Mutations in a minibinder against a Thermomonas TlpA family protein

The target is a TlpA family protein disulfide reductase from Thermomonas.

Target sequence: MRDADKHYFPITTLLVDPGEPLPDFRVGGGLARFRGGPLLVNLYSAHCPPCLREIPVLNAFLRDAEAVHVVAISVDDVEETARLAPRLGLAWPIVAPGEDYAYRELGIEGIPAFLLLDAHGRLLASTYANQVADATGEVTLAGLRAWIRHFLPPSTLRKAQPGEGMSAMRQR

Starting binder sequence: MSLEEIFREFLEEMRKYLGEEDARRSLEKFKRAAFKGEAPRYFGYPSPEGLRELERLVREYRRRN

All structures and outcomes here are computed predictions, and none rests on a binding measurement.

The first mutant combines F10Y, M14A, L18Y and Y42D. In the starting binder, F10 touches target P49, M14 lies against target H47, P49 and L52, the L18 backbone hydrogen-bonds to target R87, and Y42 hydrogen-bonds to target E99. The mutant greatly underperforms the start in silico. It has no reliable bound model; lost nonpolar bulk at position 14 and a carboxylate near target E99 are plausible causes.

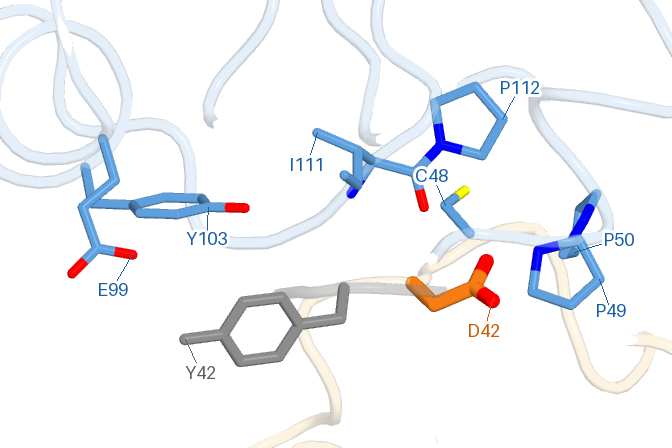
Y42D near target E99, Y103 and I111, with the old side chain gray, the new one orange and target residues blue. Each close-up shows one of several predicted models, with close polar atoms joined by dashes; the text counts only contacts that most of the models share.

With the start still the running best, E13M, M14F, L18F and Y42F revisit three of those sites and replace binder E13, which touches target P49 and forms a salt bridge with target R53. The set is predicted to be damaging. F14 keeps the methionine's partners, F18 reaches target A46, L84, R87 and L88, and F42 trades target E99 for H47. M13 stays against target P49 and R53 but has no charge, so lost polar interactions may outweigh the added packing.

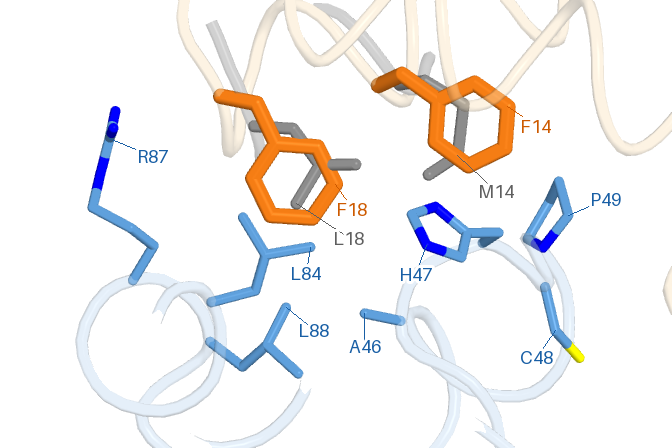
M14F and L18F beside target H47, P49, L84, R87 and L88.

R41Y replaces a binder arginine that rests on target Y103 and E109 and hydrogen-bonds to both through its backbone. The mutation is predicted to be tolerated, without gain, and is not kept. Y41 retains packing against target E109 and takes over binder P40's backbone bond to target I111, suggesting that this segment can rearrange at little cost.

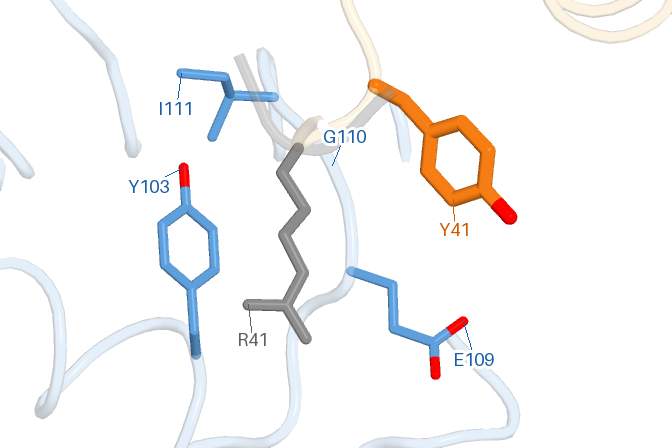
R41Y with target Y103, E109, G110 and I111.

M14F, S26A, K29R and F43S alter binder residues that all contact target H47, with S26 also hydrogen-bonding to it. Together they are predicted to be severely damaging. The binder cannot be placed with confidence, possibly because the surface enclosing the histidine is disrupted.

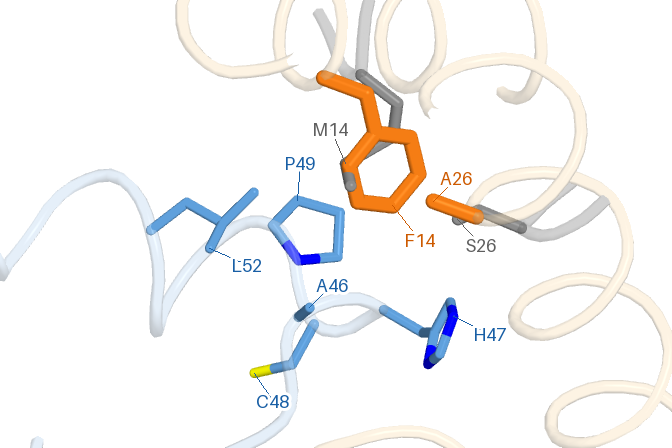
M14F and S26A near target H47, P49 and L52.

R41H returns to the binder arginine lying on target Y103 and E109. In silico it performs on a par with the running best, which stands. Histidine preserves the packing and the backbone bond to target Y103 but not that to E109, which therefore seems dispensable.

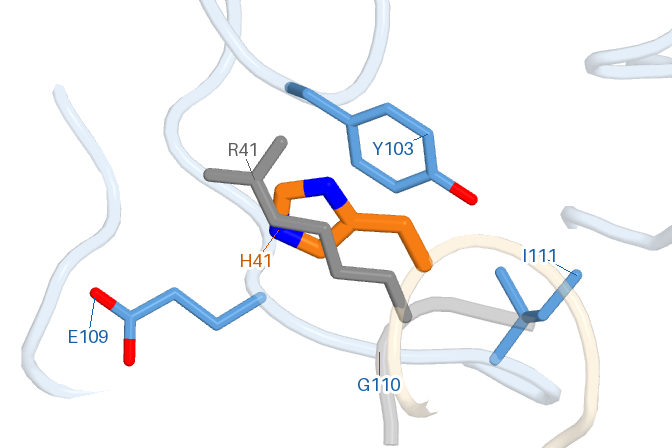
R41H beside target Y103 and E109.

R25E and R41K change that same arginine along with binder R25, which sits near the like charge of target R83. The pair is predicted to be tolerated but brings no advantage and is set aside. K41 makes the contacts seen with histidine, while E25 finds no lasting partner, so the apparent repulsion probably matters little.

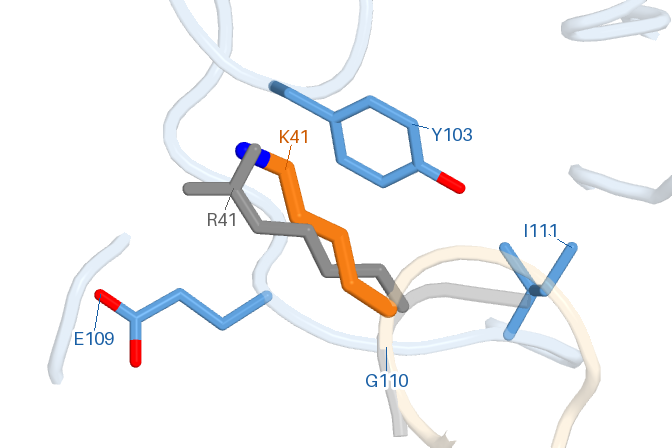
R41K beside target Y103 and E109.

Another mutant carries D22S, S26R, F43P and P46R. Binder D22 forms a salt bridge with target R83, S26 and F43 contact target H47, and binder P46 touches target P50. This mutant underperforms by a wide margin in silico. No dependable complex emerges; a lost salt bridge, crowding at target H47 and a proline within helix 3 could each contribute.

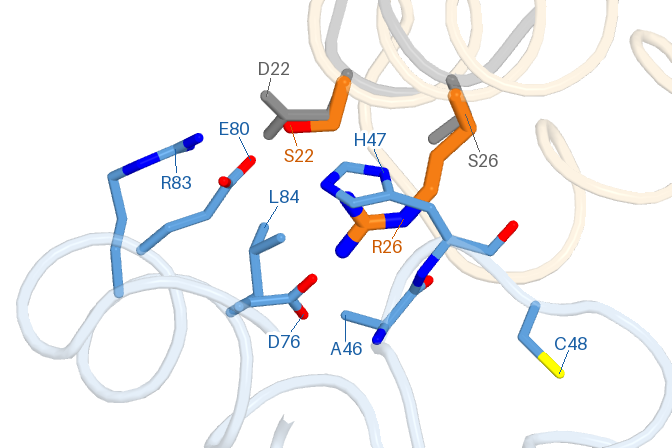
S26R and D22S, laid onto the earlier design's pose, near target H47, E80 and R83.

P40S and F43L both fall in binder helix 3, where P40 shares a backbone hydrogen bond with target I111 and F43 leans on target H47. The pair outperforms the start in silico and becomes the running best. S40 keeps that bond and adds one from its hydroxyl to the backbone of target E109. L43 only grazes target P50 and I111, and binder Y42 now covers target H47, while the backbone bonds from L18 to target R87 and from R41 to target Y103 disappear. The serine's bond, the repacking or both may account for the gain.

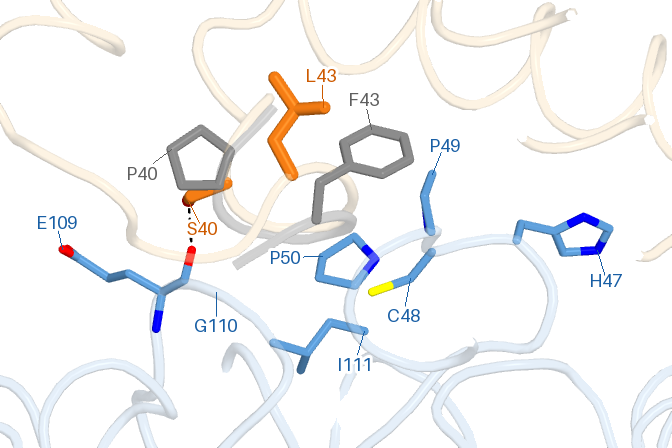
P40S and F43L among target H47, P50, E109 and I111.

On this background, F10L shrinks the helix 1 side chain that meets target P49. The prediction is that it is damaging. L10 still reaches the proline, and binder R25 gains contact with target H47. Aromatic rings stack well against proline, which may be why leucine is a poorer partner.

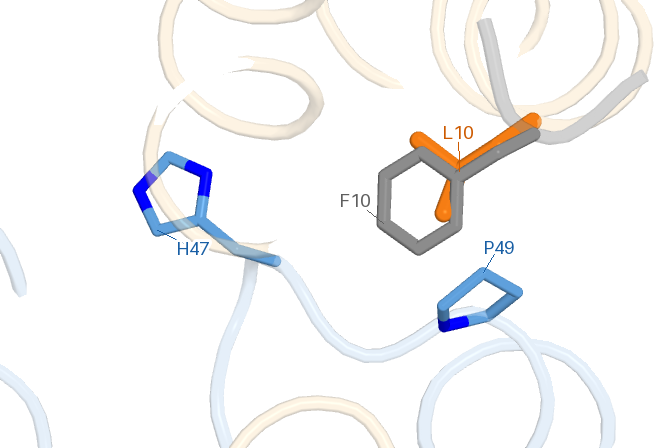
F10L next to target H47 and P49.

F35L changes a helix 2 residue with no persistent target contact. Predicted to be advantageous, it joins the running best. L35 makes no steady contact either, although the backbone bond from binder L18 to target R87 returns. Any effect is presumably indirect, perhaps through how the binder's helices settle together.

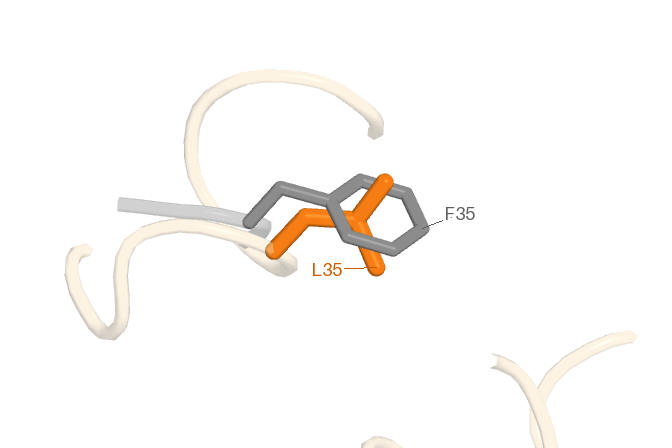
F35L, with no target residue close enough to be drawn.

L11R, R24E, G50E and E55R affect binder positions in helices 1, 2 and 4 that do not steadily engage the target. The mutant outperforms the running best in silico, and all four mutations are carried forward. The new residues also stay off the interface, but binder L18 now packs against target L84. The contacts explain little else; replacing a helical glycine or redistributing charge might stabilize the fold.

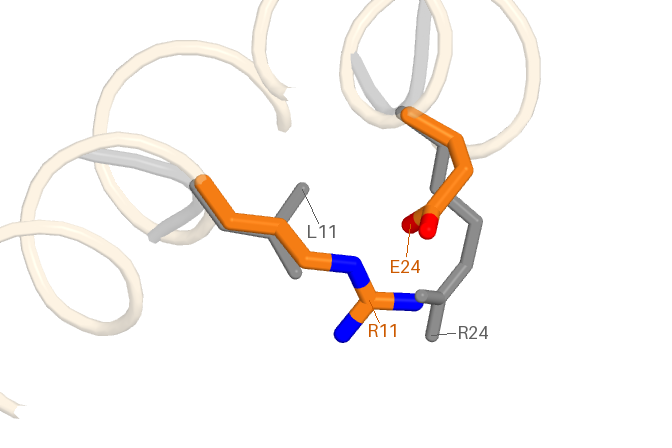
L11R and R24E, with no target residue near enough to show.

E13N and K29E replace binder E13, the salt-bridge partner of target R53, and binder K29, which rests against target H47. They are predicted to be highly damaging. N13 still touches target P49 and E29 still touches target H47, but the salt bridge is gone. That loss is a likely cause, though the charge reversal at position 29 may share responsibility.

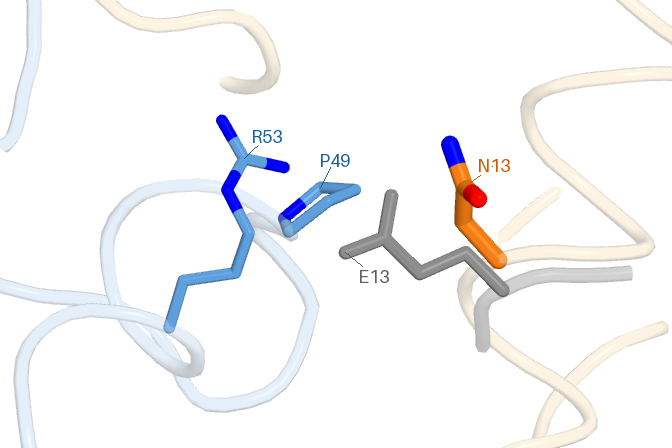
E13N beside target P49 and R53.

F10L and E13Q alter two binder residues lying on target P49, the second also paired with target R53. In silico the mutant underperforms markedly. L10 keeps its contact, Q13 merely brushes target P49 and R53, and binder L18 leaves target L84. Since F10L alone costs less on an earlier background, removing the charge at position 13 probably adds to the harm.

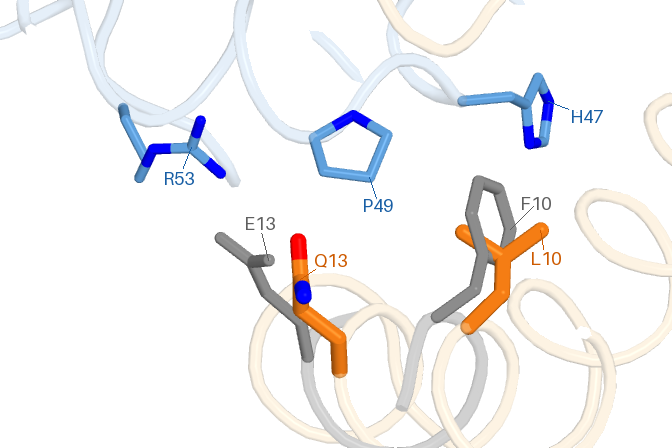
E13Q and F10L near target H47, P49 and R53.

S40E and R41Y replace the binder serine bonded to the backbone of target E109 and I111, and the arginine resting on target Y103. The combination is predicted to be strongly damaging. E40 loses the hydrogen bonds, Y41 lies along target Y103, E109 and G110, and binder L18 and Y45 part from target L84 and E109, respectively. R41Y is tolerated in the starting design, so suspicion falls on the larger, acidic E40 beside target E109.

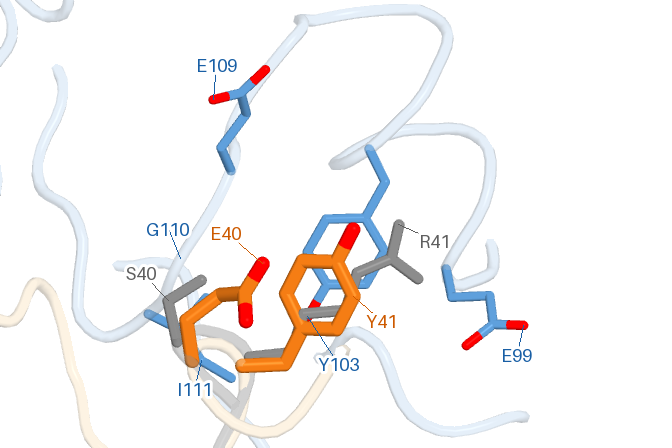
R41Y and S40E with target Y103, E109, G110 and I111.

L43E puts a charge where the binder leucine lightly touches target P50 and I111. It underperforms the running best in silico. E43 skims target P49, P50 and I111, a nonpolar patch that probably offers a carboxylate nothing in return for the water it sheds.

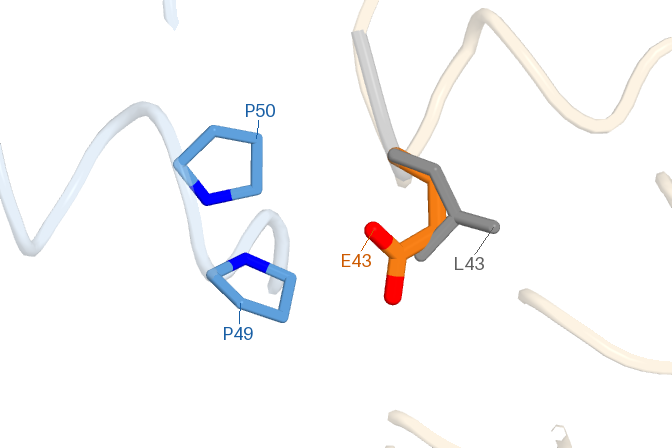
L43E next to target P49 and P50.

F10L, D22E, L43F and Y45R are made together. Besides the ring on target P49 and the leucine near target P50, they replace binder D22, now bridging to target R83 and R87, and binder Y45, which lies on target E109 and Y128. This set is predicted to be very damaging. L10 stays on target P49, E22 pairs only with target R83 while touching L84, and F43 returns to target H47. R45 keeps target Y128, loses E109 and gains a backbone bond to I111. F10L probably contributes, but the other effects cannot be separated.

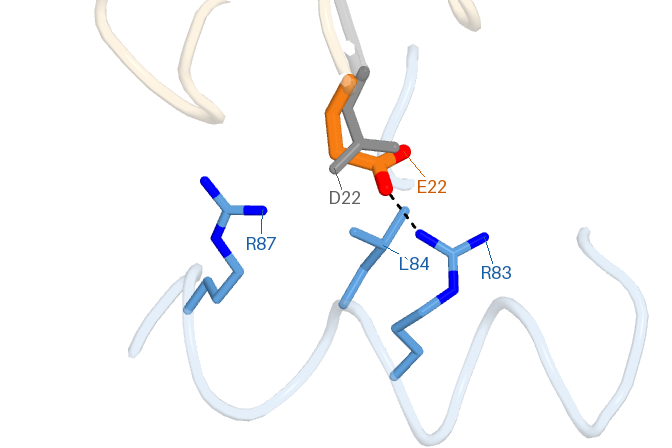
D22E beside target R83, L84 and R87.

M14F, L18F, Y42F and L43T change binder M14, on target H47, P49 and L52; L18, by target L84 and R87; Y42, on target H47; and L43, near target P50 and I111. The mutant heavily underperforms in silico. F14 and T43 keep their predecessors' neighbors, F18 spreads onto target A46 and L88, and F42 adds target C48. These broader contacts do not explain the result, though the extra rings might strain the fit.

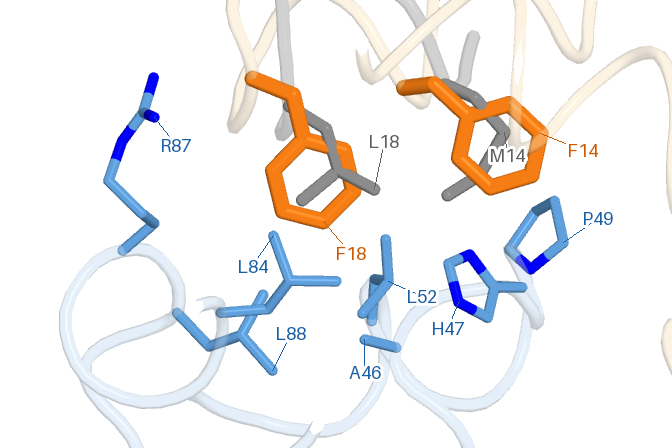
M14F and L18F among target H47, P49, L52, L84 and L88.

The best design overall carries L11R, R24E, F35L, P40S, F43L, G50E and E55R. It far outperforms the start in silico, and its interface is modelled with confidence.

Final binder sequence: MSLEEIFREFREEMRKYLGEEDAERSLEKFKRAALKGEASRYLGYPSPEELRELRRLVREYRRRN

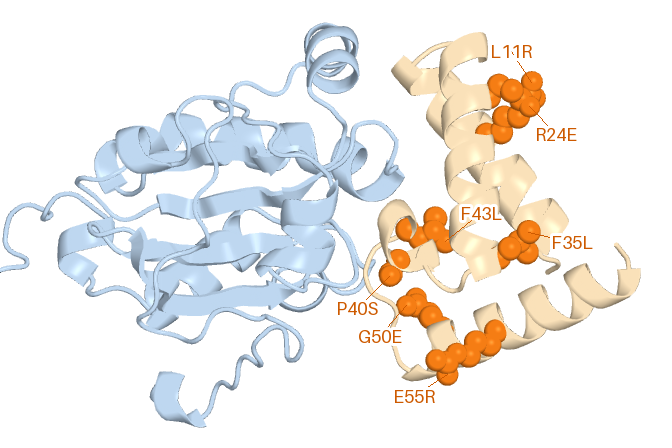
The whole final complex, with the target pale blue, the binder pale orange and side chains that differ from the start as orange spheres.

The predictions favor a binder that covers target P49 and L52 with the largely nonpolar F10, M14 and Y17, the aromatic ring at position 10 being preferred to leucine. Target H47 is enclosed by binder M14, K29, Y42 and a small, hydrogen-bonding S26. Acidic E13 and D22 meet the target's arginines, R53 for the former and R83 and R87 for the latter, while L18 lies on target L84. A small hydroxyl side chain at position 40 suits the target backbone at E109, the S40 and G44 backbones bond to target I111, and Y45 covers target E109 and Y128. Most of these preferences are inferred from contacts and combined mutations.

Binder position 41 accepts several side chains in the starting design, and positions away from the interface can bring predicted gains. The predictions disfavor glutamate at position 43 and probably at 40, and every mutant that removes the charge at 13 or replaces M14 or S26 underperforms. Paired phenylalanines at 14 and 18 enlarge the contact surface, yet both mutants containing them fare worse.